# Nanobody variants against an EF-Tu/EF1A C-terminal domain protein

The target is a translation elongation factor EFTu/EF1A C-terminal domain-containing protein from Gammaproteobacteria.

Target sequence: MDLVITFTSPSDGGREHLPDLLGGQYRPHVVDGRPRDEYLGVQFVGCSVTPDFNVEIPVTVRLPYKGVDYSAPKVGARFIIKEGGKTVGGGRVAKL

Starting nanobody, numbered sequentially along the chain: EVQLVESGGGLVQAGGSLRLSCVASGITIKNDALAWYRQPPGNERDWVATIIASKLEYADSVKGRFTVSRDNAKNTLYLQMNSLEPEDTATYYCWDFENRIWGQGTLVTVSS

In silico complex, binder last:
């Protein structure tokens, strides 16, 4: 699944440093406009640009967790990115 | 108890303006990622605009006509809608991504 994301800068309350988007170790949650019992865990596995705060970043994610309802993502769907209770950015679905 | 309550909807002539309010209670929305959605009659709920921290994004269909703002003192999200068109007729909902709650909606009817 391909996303376009933006990380919120530290001055706006986001992350102090950008995460590693390539190694498969960055596994935040996304929250969209659907009611559901849990946040959607995603695994970042690809990025074709040099990431920076407050710019759009094309990324590739995997949907790794069984039993999580991933059935709703549509191209253009909007979401926020959470690390525990902290919102670190947002984005949209670019390609399924 | 956590609630979002939309208000300000009504009947307006094409070319007119409305200001919608979304008042939060039971939570503080100051730092929340928030959005406006709308549901035209007989259709799915469509994204209108999002505010994340200081960043605002708008659907192409409303850019230049709609403005989102937040008044933290009043715990309220606003949608200023100008140059309204009949295609803007919908029930408008606010959404809090952090708390995952919807308001009850406010109906906007734009007549030609």
């Amino acid at each position: 699944m391909d996303l376009v994301i933006t990380f919120t800068s530290p001055s706006d309350g986001g992350r102090e440093h950008l995460p590693d988007l390539l190694g498969g170790q960055y596994r935040p949650h996304v929250v969209d406009g659907r009611p559901r019992d849990e946040y959607l865990g995603v695994q970042f596995v690809g990025c074709s640009v040099t990431p920076d705060f407050n710019v759009e970043i094309p990324v590739t994610v995997r949907l790794p967790y069984k039993g999580v309802d991933y059935s709703a993502p549509k191209v253009g769907a909007r979401f926020i990115i959470k690390e525990g209770g902290k919102t670190v950015g947002g984005g949209r679905v670019a390609k399924l | 108890e956590v609630q979002l309550v939309e208000s300000g909807g009504g009947l307006v002539q094409a070319g007119g303006s409305l200001r919608l309010s979304c008042v939060a209670s039971g939570i503080t929305i100051k730092n929340d990622a928030l959005a406006w959605y709308r549901q035209p009659p007989g259709n799915e709920r469509d994204w209108v605009a999002t505010i994340i921290a200081s960043k605002l994004e708008y659907a192409d269909s409303v850019k230049g006509r709609f403005t989102v703002s937040r008044d933290n003192a009043k715990n309220t999200l606003y949608l200023q809608m100008n140059s309204l068109e009949p295609e803007d007729t919908a029930t408008y909902y606010c959404w809090d991504f952090e708390n995952r709650i919807w308001g009850q909606g406010t109906l906007v009817t734009v007549s030609s």

All structures here are computed, and every effect on binding is predicted from them rather than measured.

## Isoleucine 52 to tryptophan, lysine 55 to asparagine, glutamate 98 to aspartate

Q: The starting nanobody is the first reference. In its CDR2 loop, Ile52 rests on target Ile80 and Lys55 grazes target Asn54. In CDR3, Glu98 forms a salt bridge with target Lys82 and a hydrogen bond with Thr87. What do these swaps do?

A: They are predicted to be neutral, so the reference stays. Trp52 extends to target Gly89 and Gly90, while Asn55 brushes Thr6 and Thr8. The shorter Asp98 keeps the salt bridge but loses the hydrogen bond, so gains and losses may cancel.

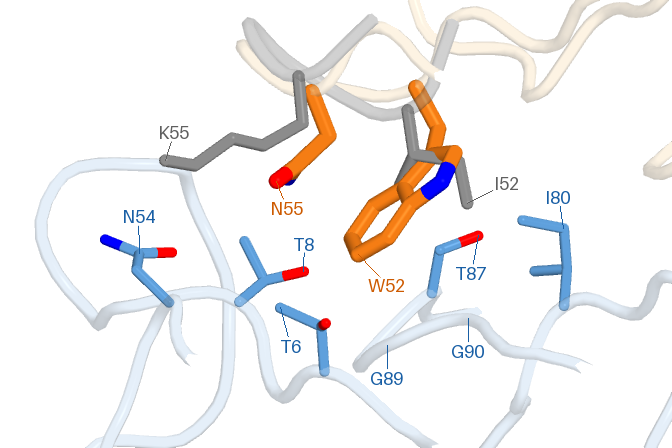
Isoleucine 52 to tryptophan and lysine 55 to asparagine near target Ile80, Gly89 and Thr6, with old side chains gray, new ones orange and target residues blue. Dashes in these pictures mark polar contacts in a single prediction; the text goes by what most predictions agree on, which may be fewer bonds.

## Arginine 100 to isoleucine

Q: Binder Arg100, in CDR3, lies against target Val31 and Tyr39 and hydrogen-bonds to the Arg36 backbone. How does isoleucine compare?

A: It ranks lower and cannot be placed with confidence. Its branched side chain cannot make that bond and may fit poorly here.

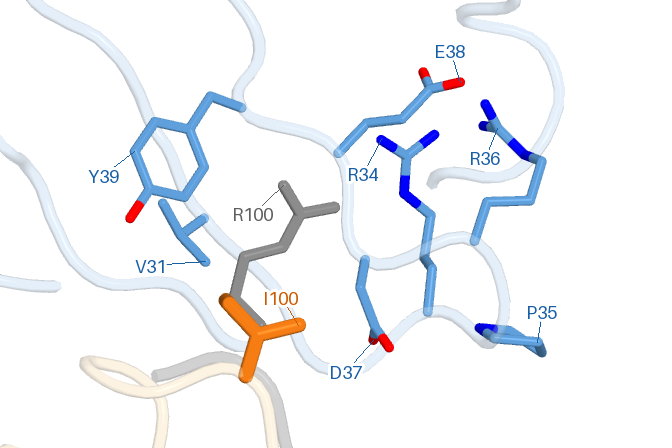
Arginine 100 to isoleucine beside target Val31, Arg36 and Tyr39.

## Tryptophan 95 to leucine

Q: At the base of CDR3, binder Trp95 sits against target Gly33. What happens with a smaller hydrophobic residue?

A: The swap is predicted to be beneficial and gives a new reference. Leu95 keeps the contact, binder Phe97 gains packing against target Arg78, and binder Trp102 hydrogen-bonds to the Gly33 backbone. Less bulk may let these neighbors settle closer.

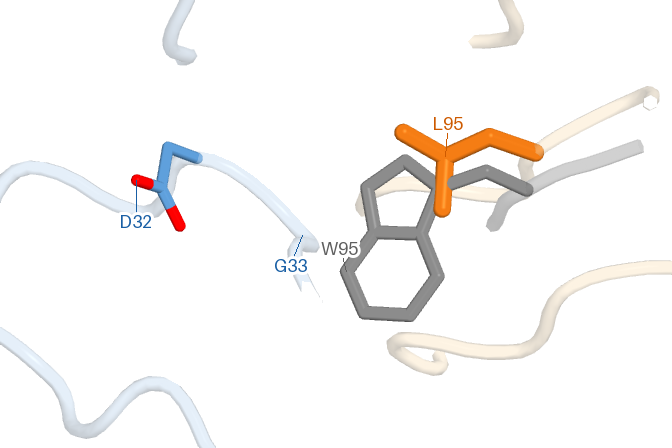
Tryptophan 95 to leucine beside target Asp32 and Gly33.

## Isoleucine 52 to histidine, alanine 53 to asparagine, phenylalanine 97 to tryptophan

Q: Binder Ile52 touches target Ile80, its CDR2 neighbor Ala53 touches target Asp12, and Phe97 in CDR3 covers target Asp32, Arg78 and Ile80. How does this variant fare?

A: It ranks far lower, with no reliable binding position. Disturbing two partners of Ile80 could be responsible, though the swaps cannot be separated.

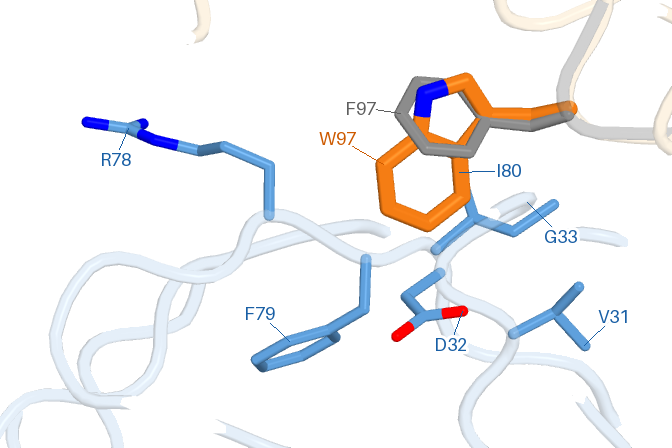
Phenylalanine 97 to tryptophan, overlaid on the reference pose, near target Asp32, Arg78 and Ile80.

## Glutamate 57 to valine, leucine 95 to valine, glutamate 98 to serine

Q: Binder Glu57, in CDR2, pairs with target Arg78 but lies near the like-charged target Glu56. Binder Leu95 meets target Gly33, and Glu98 holds target Lys82 and Thr87. What do smaller, uncharged residues do?

A: They are predicted to be strongly deleterious, and the complex becomes uncertain. Losing two salt bridges together is a plausible cause.

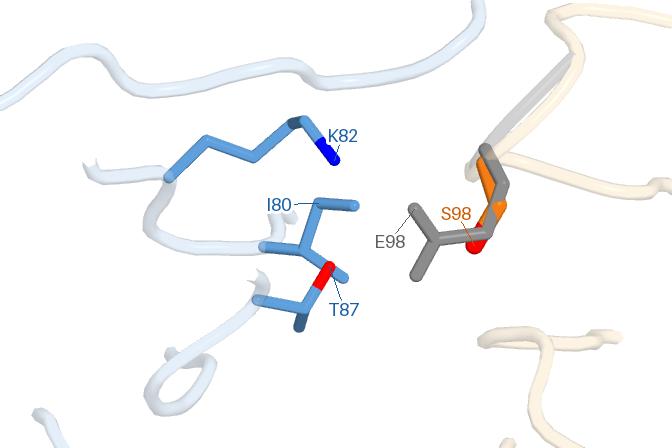
Glutamate 98 to serine, overlaid on the reference pose, near target Lys82 and Thr87.

## Glutamate 57 to methionine, phenylalanine 97 to serine, glutamate 98 to leucine

Q: The binder's two glutamates pair with target Arg78 and Lys82, and its Phe97 covers target Asp32, Arg78 and Ile80. What follows from replacing all three?

A: The variant ranks much lower and has no dependable pose. Removing both charges and the aromatic ring probably leaves too little to anchor it.

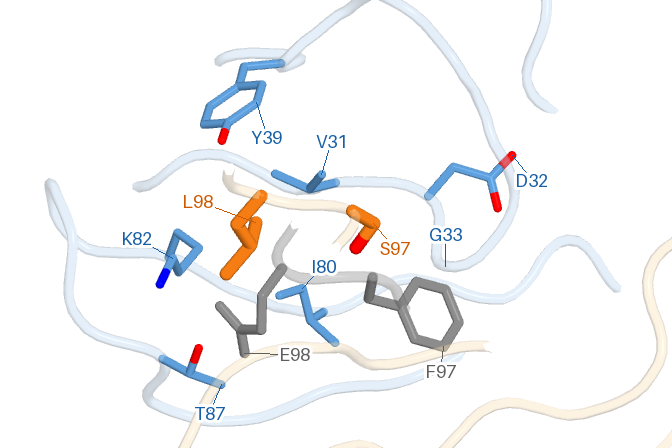
Glutamate 98 to leucine and phenylalanine 97 to serine near target Asp32, Ile80 and Lys82.

## Glutamate 57 to phenylalanine, glutamate 98 to phenylalanine, arginine 100 to serine

Q: The same glutamates bridge to target Arg78 and Lys82, while binder Arg100 lies along target Val31, Gly33 and Tyr39. How do two rings and a serine compare?

A: They rank far lower, and the model cannot settle on a complex. The rings may be too bulky, and they cannot form salt bridges.

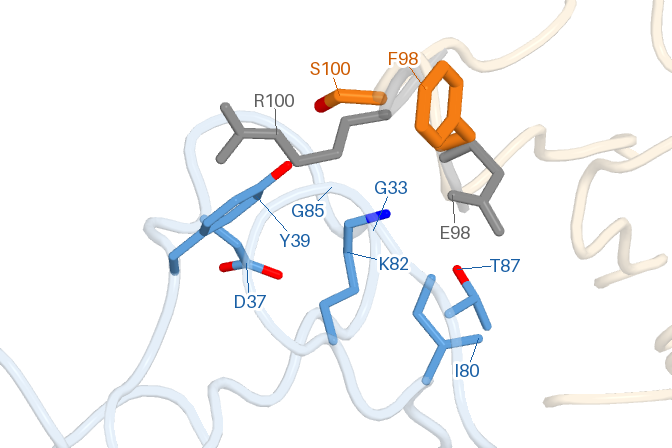
Glutamate 98 to phenylalanine and arginine 100 to serine, overlaid on the reference pose, near target Tyr39, Lys82 and Thr87.

## Lysine 55 to arginine

Q: In the reference, binder Lys55 packs against and hydrogen-bonds to target Thr6. Does the kind of positive side chain matter?

A: Arginine ranks higher and is carried forward. It keeps the Thr6 packing but hydrogen-bonds to the backbone of target Asn54 instead. Its broad, flat end may suit this surface better.

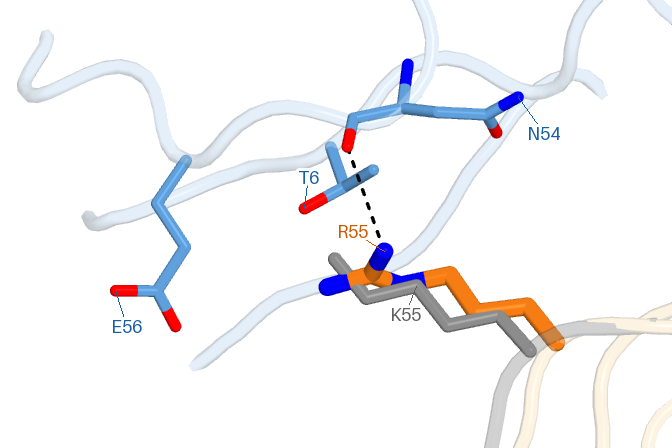
Lysine 55 to arginine near target Thr6 and Asn54.

## Alanine 33 to serine, arginine 55 to tryptophan, arginine 100 to alanine

Q: Binder Ala33, in CDR1, touches target Ile80, and Arg55 contacts target Thr6 and Asn54. Binder Arg100 meets target Val31, Gly33, Arg36 and Tyr39. What is the combined effect?

A: It is predicted to be beneficial, and this becomes the reference. Ser33 stays on Ile80, Trp55 spreads across target Thr6, Thr8 and Asp12, and Ala100 only skims target Gly33 to Pro35. Binder Ile52 gains target Gly89, while Phe97 leaves Arg78. Broader CDR2 packing may outweigh the lost arginine contacts, but no swap is tested alone.

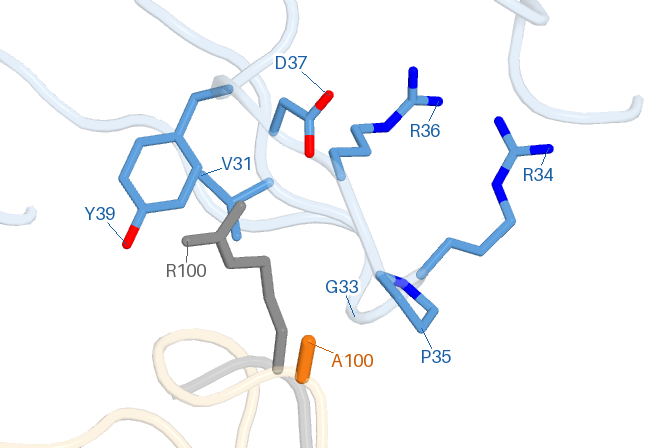
Arginine 100 to alanine near target Gly33, Pro35 and Tyr39.

## Tryptophan 55 to asparagine, leucine 95 to histidine, alanine 100 to histidine

Q: Binder Trp55 covers target Thr6, Thr8 and Asp12, while Leu95 and, lightly, Ala100 touch target Gly33. How do more polar residues fare?

A: They rank far lower, leaving the placement in doubt. Asparagine offers less packing surface, and two histidines may crowd the Gly33 loop.

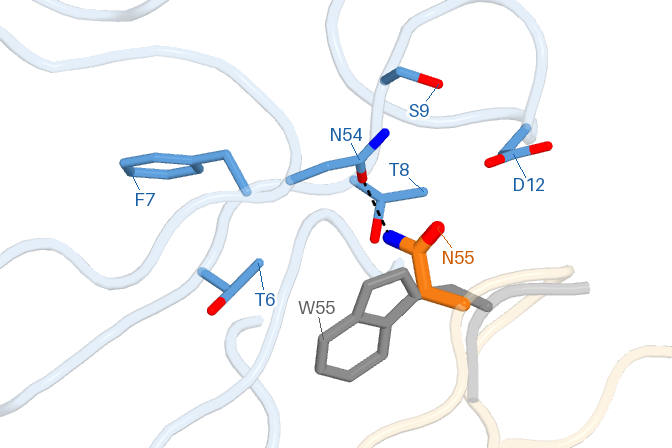
Tryptophan 55 to asparagine near target Thr6, Thr8 and Asp12.

## Phenylalanine 97 to tryptophan

Q: Binder Phe97 now rests on target Val31, Asp32 and Ile80. What does a larger ring do on its own?

A: It is predicted to be deleterious. Trp97 touches target Asp32, Gly33, Arg78, Phe79 and Ile80 but loses Val31. Wider contact need not mean a better fit, and the ring may be too large.

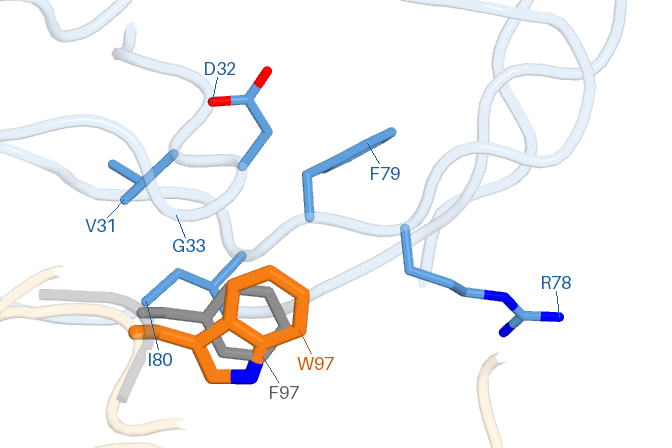
Phenylalanine 97 to tryptophan among target Val31, Asp32, Arg78 and Ile80.

## Glutamate 98 to phenylalanine

Q: Binder Glu98 packs against target Ile80 and Lys82, with a salt bridge to Lys82 and a hydrogen bond to Thr87. How does a ring compare?

A: This single swap ranks far lower, with no trustworthy pose. Phenylalanine can make neither polar interaction, which suggests that the site needs the acid.

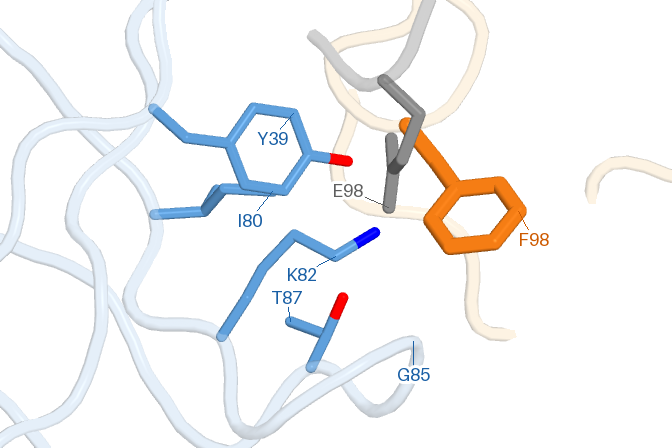
Glutamate 98 to phenylalanine near target Ile80, Lys82 and Thr87.

## Phenylalanine 97 to threonine

Q: What if binder Phe97, against target Val31, Asp32 and Ile80, becomes small and polar?

A: The swap is predicted to be strongly deleterious, and no clear binding mode emerges. Threonine probably leaves this largely hydrophobic site underfilled.

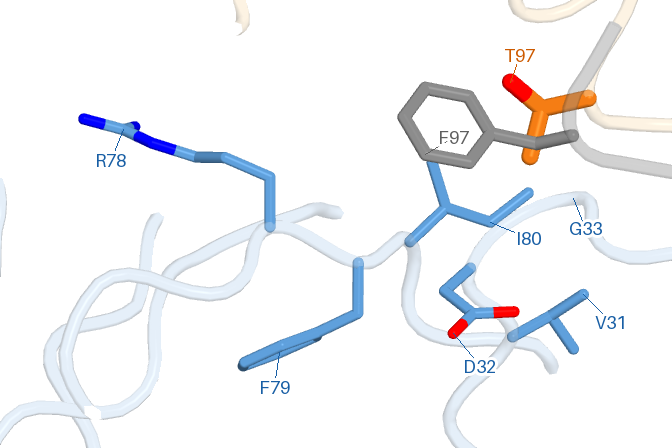
Phenylalanine 97 to threonine among target Val31, Asp32 and Ile80.

## Leucine 95 to threonine

Q: Binder Leu95 leans on target Gly33. What does a shorter side chain do?

A: It ranks lower. Thr95 makes no consistent target contact, although binder Ala100 packs more closely on target Arg34 and Pro35. Leucine seems to supply enough reach without tryptophan's bulk.

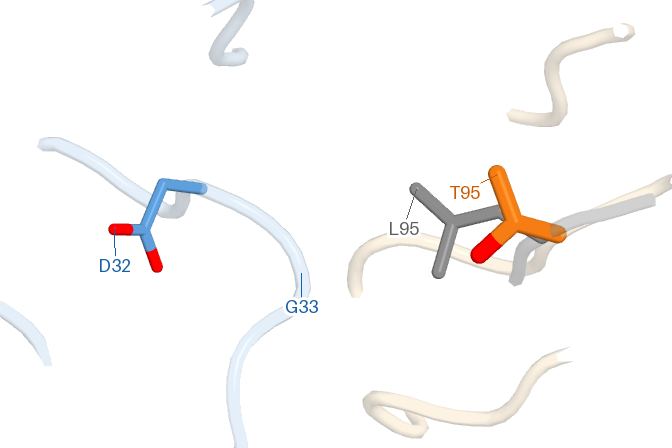
Leucine 95 to threonine beside target Asp32 and Gly33.

## Tryptophan 55 to glutamate, leucine 95 to tryptophan, glutamate 98 to aspartate

Q: Binder Trp55 covers target Thr6, Thr8 and Asp12, Leu95 meets target Gly33, and Glu98 holds target Lys82 and Thr87. Where does this combination rank?

A: Far lower, and without a convincing pose. Glu55 may repel Asp12, Trp95 reverses an earlier gain, and Asp98 has less reach. Any of these could contribute.

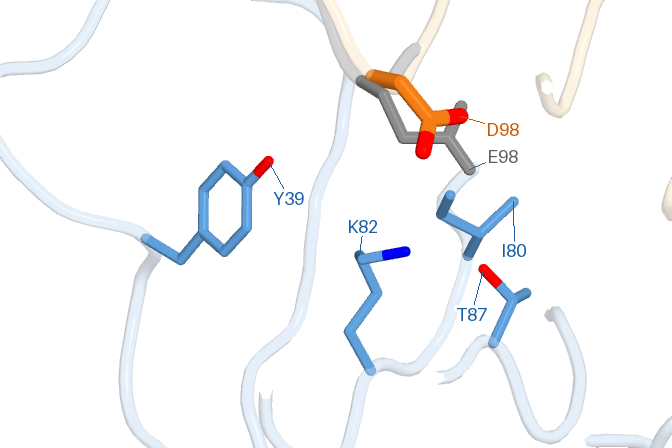
Glutamate 98 to aspartate, overlaid on the reference pose, near target Lys82 and Thr87.

## Alanine 53 to proline, serine 54 to tyrosine, glutamate 57 to threonine

Q: In CDR2, Ala53 grazes target Asp12 and Ser54 hydrogen-bonds to it. Binder Glu57 pairs with target Arg78, close to Glu56. What does reshaping this loop do?

A: It is predicted to be strongly deleterious. Pro53 only brushes Asp12, Tyr54 packs against it without the hydrogen bond, and Thr57 has no stable contact. Proline may also strain the turn.

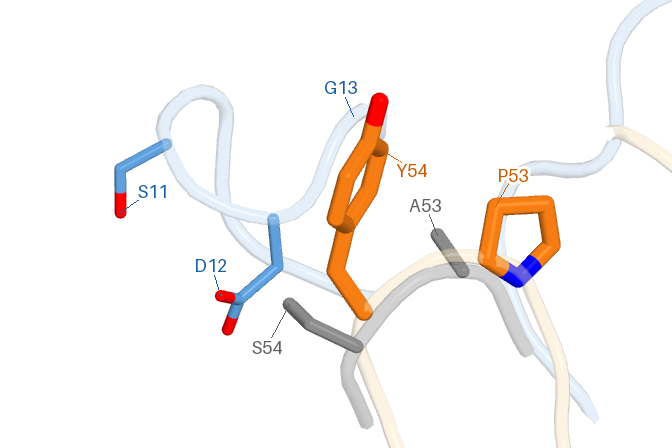
Alanine 53 to proline and serine 54 to tyrosine beside target Asp12.

## Alanine 53 to asparagine, serine 54 to glycine, glutamate 57 to asparagine

Q: Again binder Ala53 and Ser54 face target Asp12, and Glu57 lies near target Arg78 and Glu56. How does this set fare?

A: It ranks higher and becomes the reference. Asn53 packs against Asp12 and hydrogen-bonds to its backbone, while binder Gly54 only grazes it. Asn57 barely reaches Arg78, giving up both the salt bridge and the like-charge contact. Glycine may help the turn position Asn53, but the credit cannot be divided.

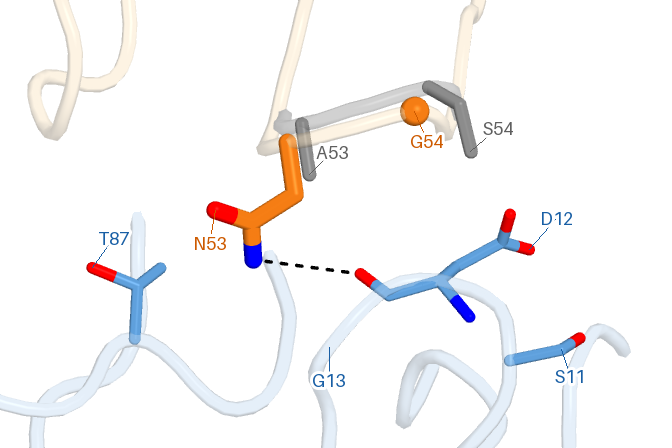
Alanine 53 to asparagine and serine 54 to glycine beside target Asp12 and Gly13.

## Isoleucine 52 to glycine, glycine 54 to valine, phenylalanine 97 to tyrosine

Q: Binder Ile52 covers target Ile80, Thr87 and Gly89, and Gly54 skims target Asp12. Binder Phe97 contacts target Val31, Asp32, Phe79 and Ile80. What do these swaps do?

A: The variant ranks much lower and cannot be positioned reliably. Glycine removes a packing side chain, valine may stiffen the turn, and tyrosine may bury an unpaired hydroxyl.

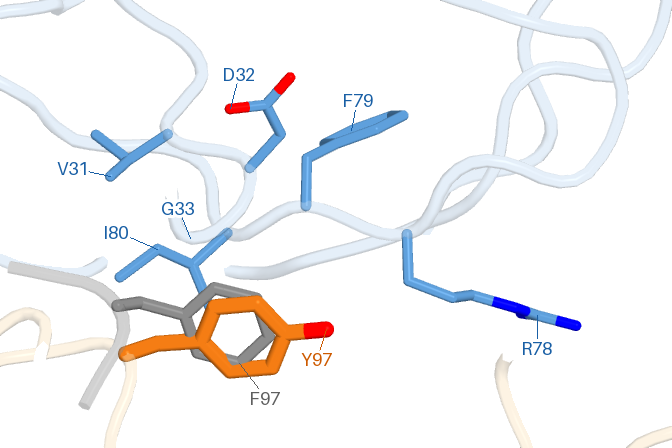
Phenylalanine 97 to tyrosine among target Val31, Phe79 and Ile80.

## The final design

The best design is the last reference, which carries Ser33, Asn53, Gly54, Trp55, Asn57, Leu95 and Ala100. It ranks far higher than the start, and its interface is predicted with confidence.

Final sequence: EVQLVESGGGLVQAGGSLRLSCVASGITIKNDSLAWYRQPPGNERDWVATIINGWLNYADSVKGRFTVSRDNAKNTLYLQMNSLEPEDTATYYCLDFENAIWGQGTLVTVSS

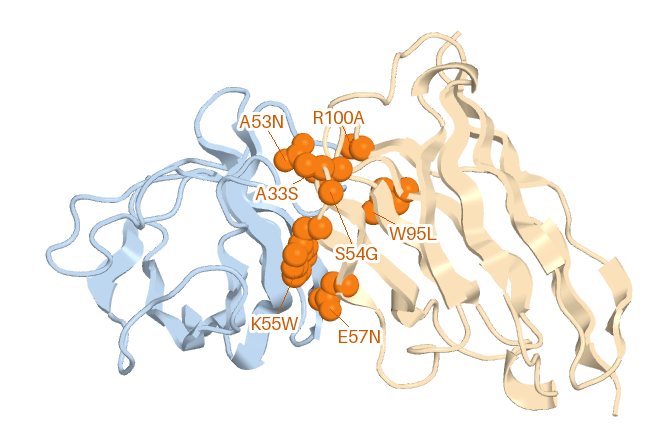
The final complex, with the target pale blue, the binder pale orange and side chains that differ from the start as orange spheres.

## What the predictions favor

The predictions favor packing around target Ile80, supplied by binder Ser33, Ile52 and Phe97, with framework Trp47 on target Arg78. Phenylalanine ranks above both tryptophan and threonine at binder position 97. Position 98 favors an acid facing target Lys82, and glutamate also reaches Thr87.

Against the target's Gly33 loop, the binder does best with a medium hydrophobic residue, leucine, at 95. Alanine is tolerated at 100. In CDR2, the favored combination has a broad side chain at 55 over target Thr6 and Thr8, and Asn53 bonded to the target's Asp12 backbone, followed by glycine. The salt bridge from position 57 appears dispensable in that setting.

The predictions argue against removing the acid at 98, enlarging or shrinking the ring at 97, putting tryptophan or threonine at 95 or isoleucine at 100, and combining proline and tyrosine at 53 and 54 with threonine at 57.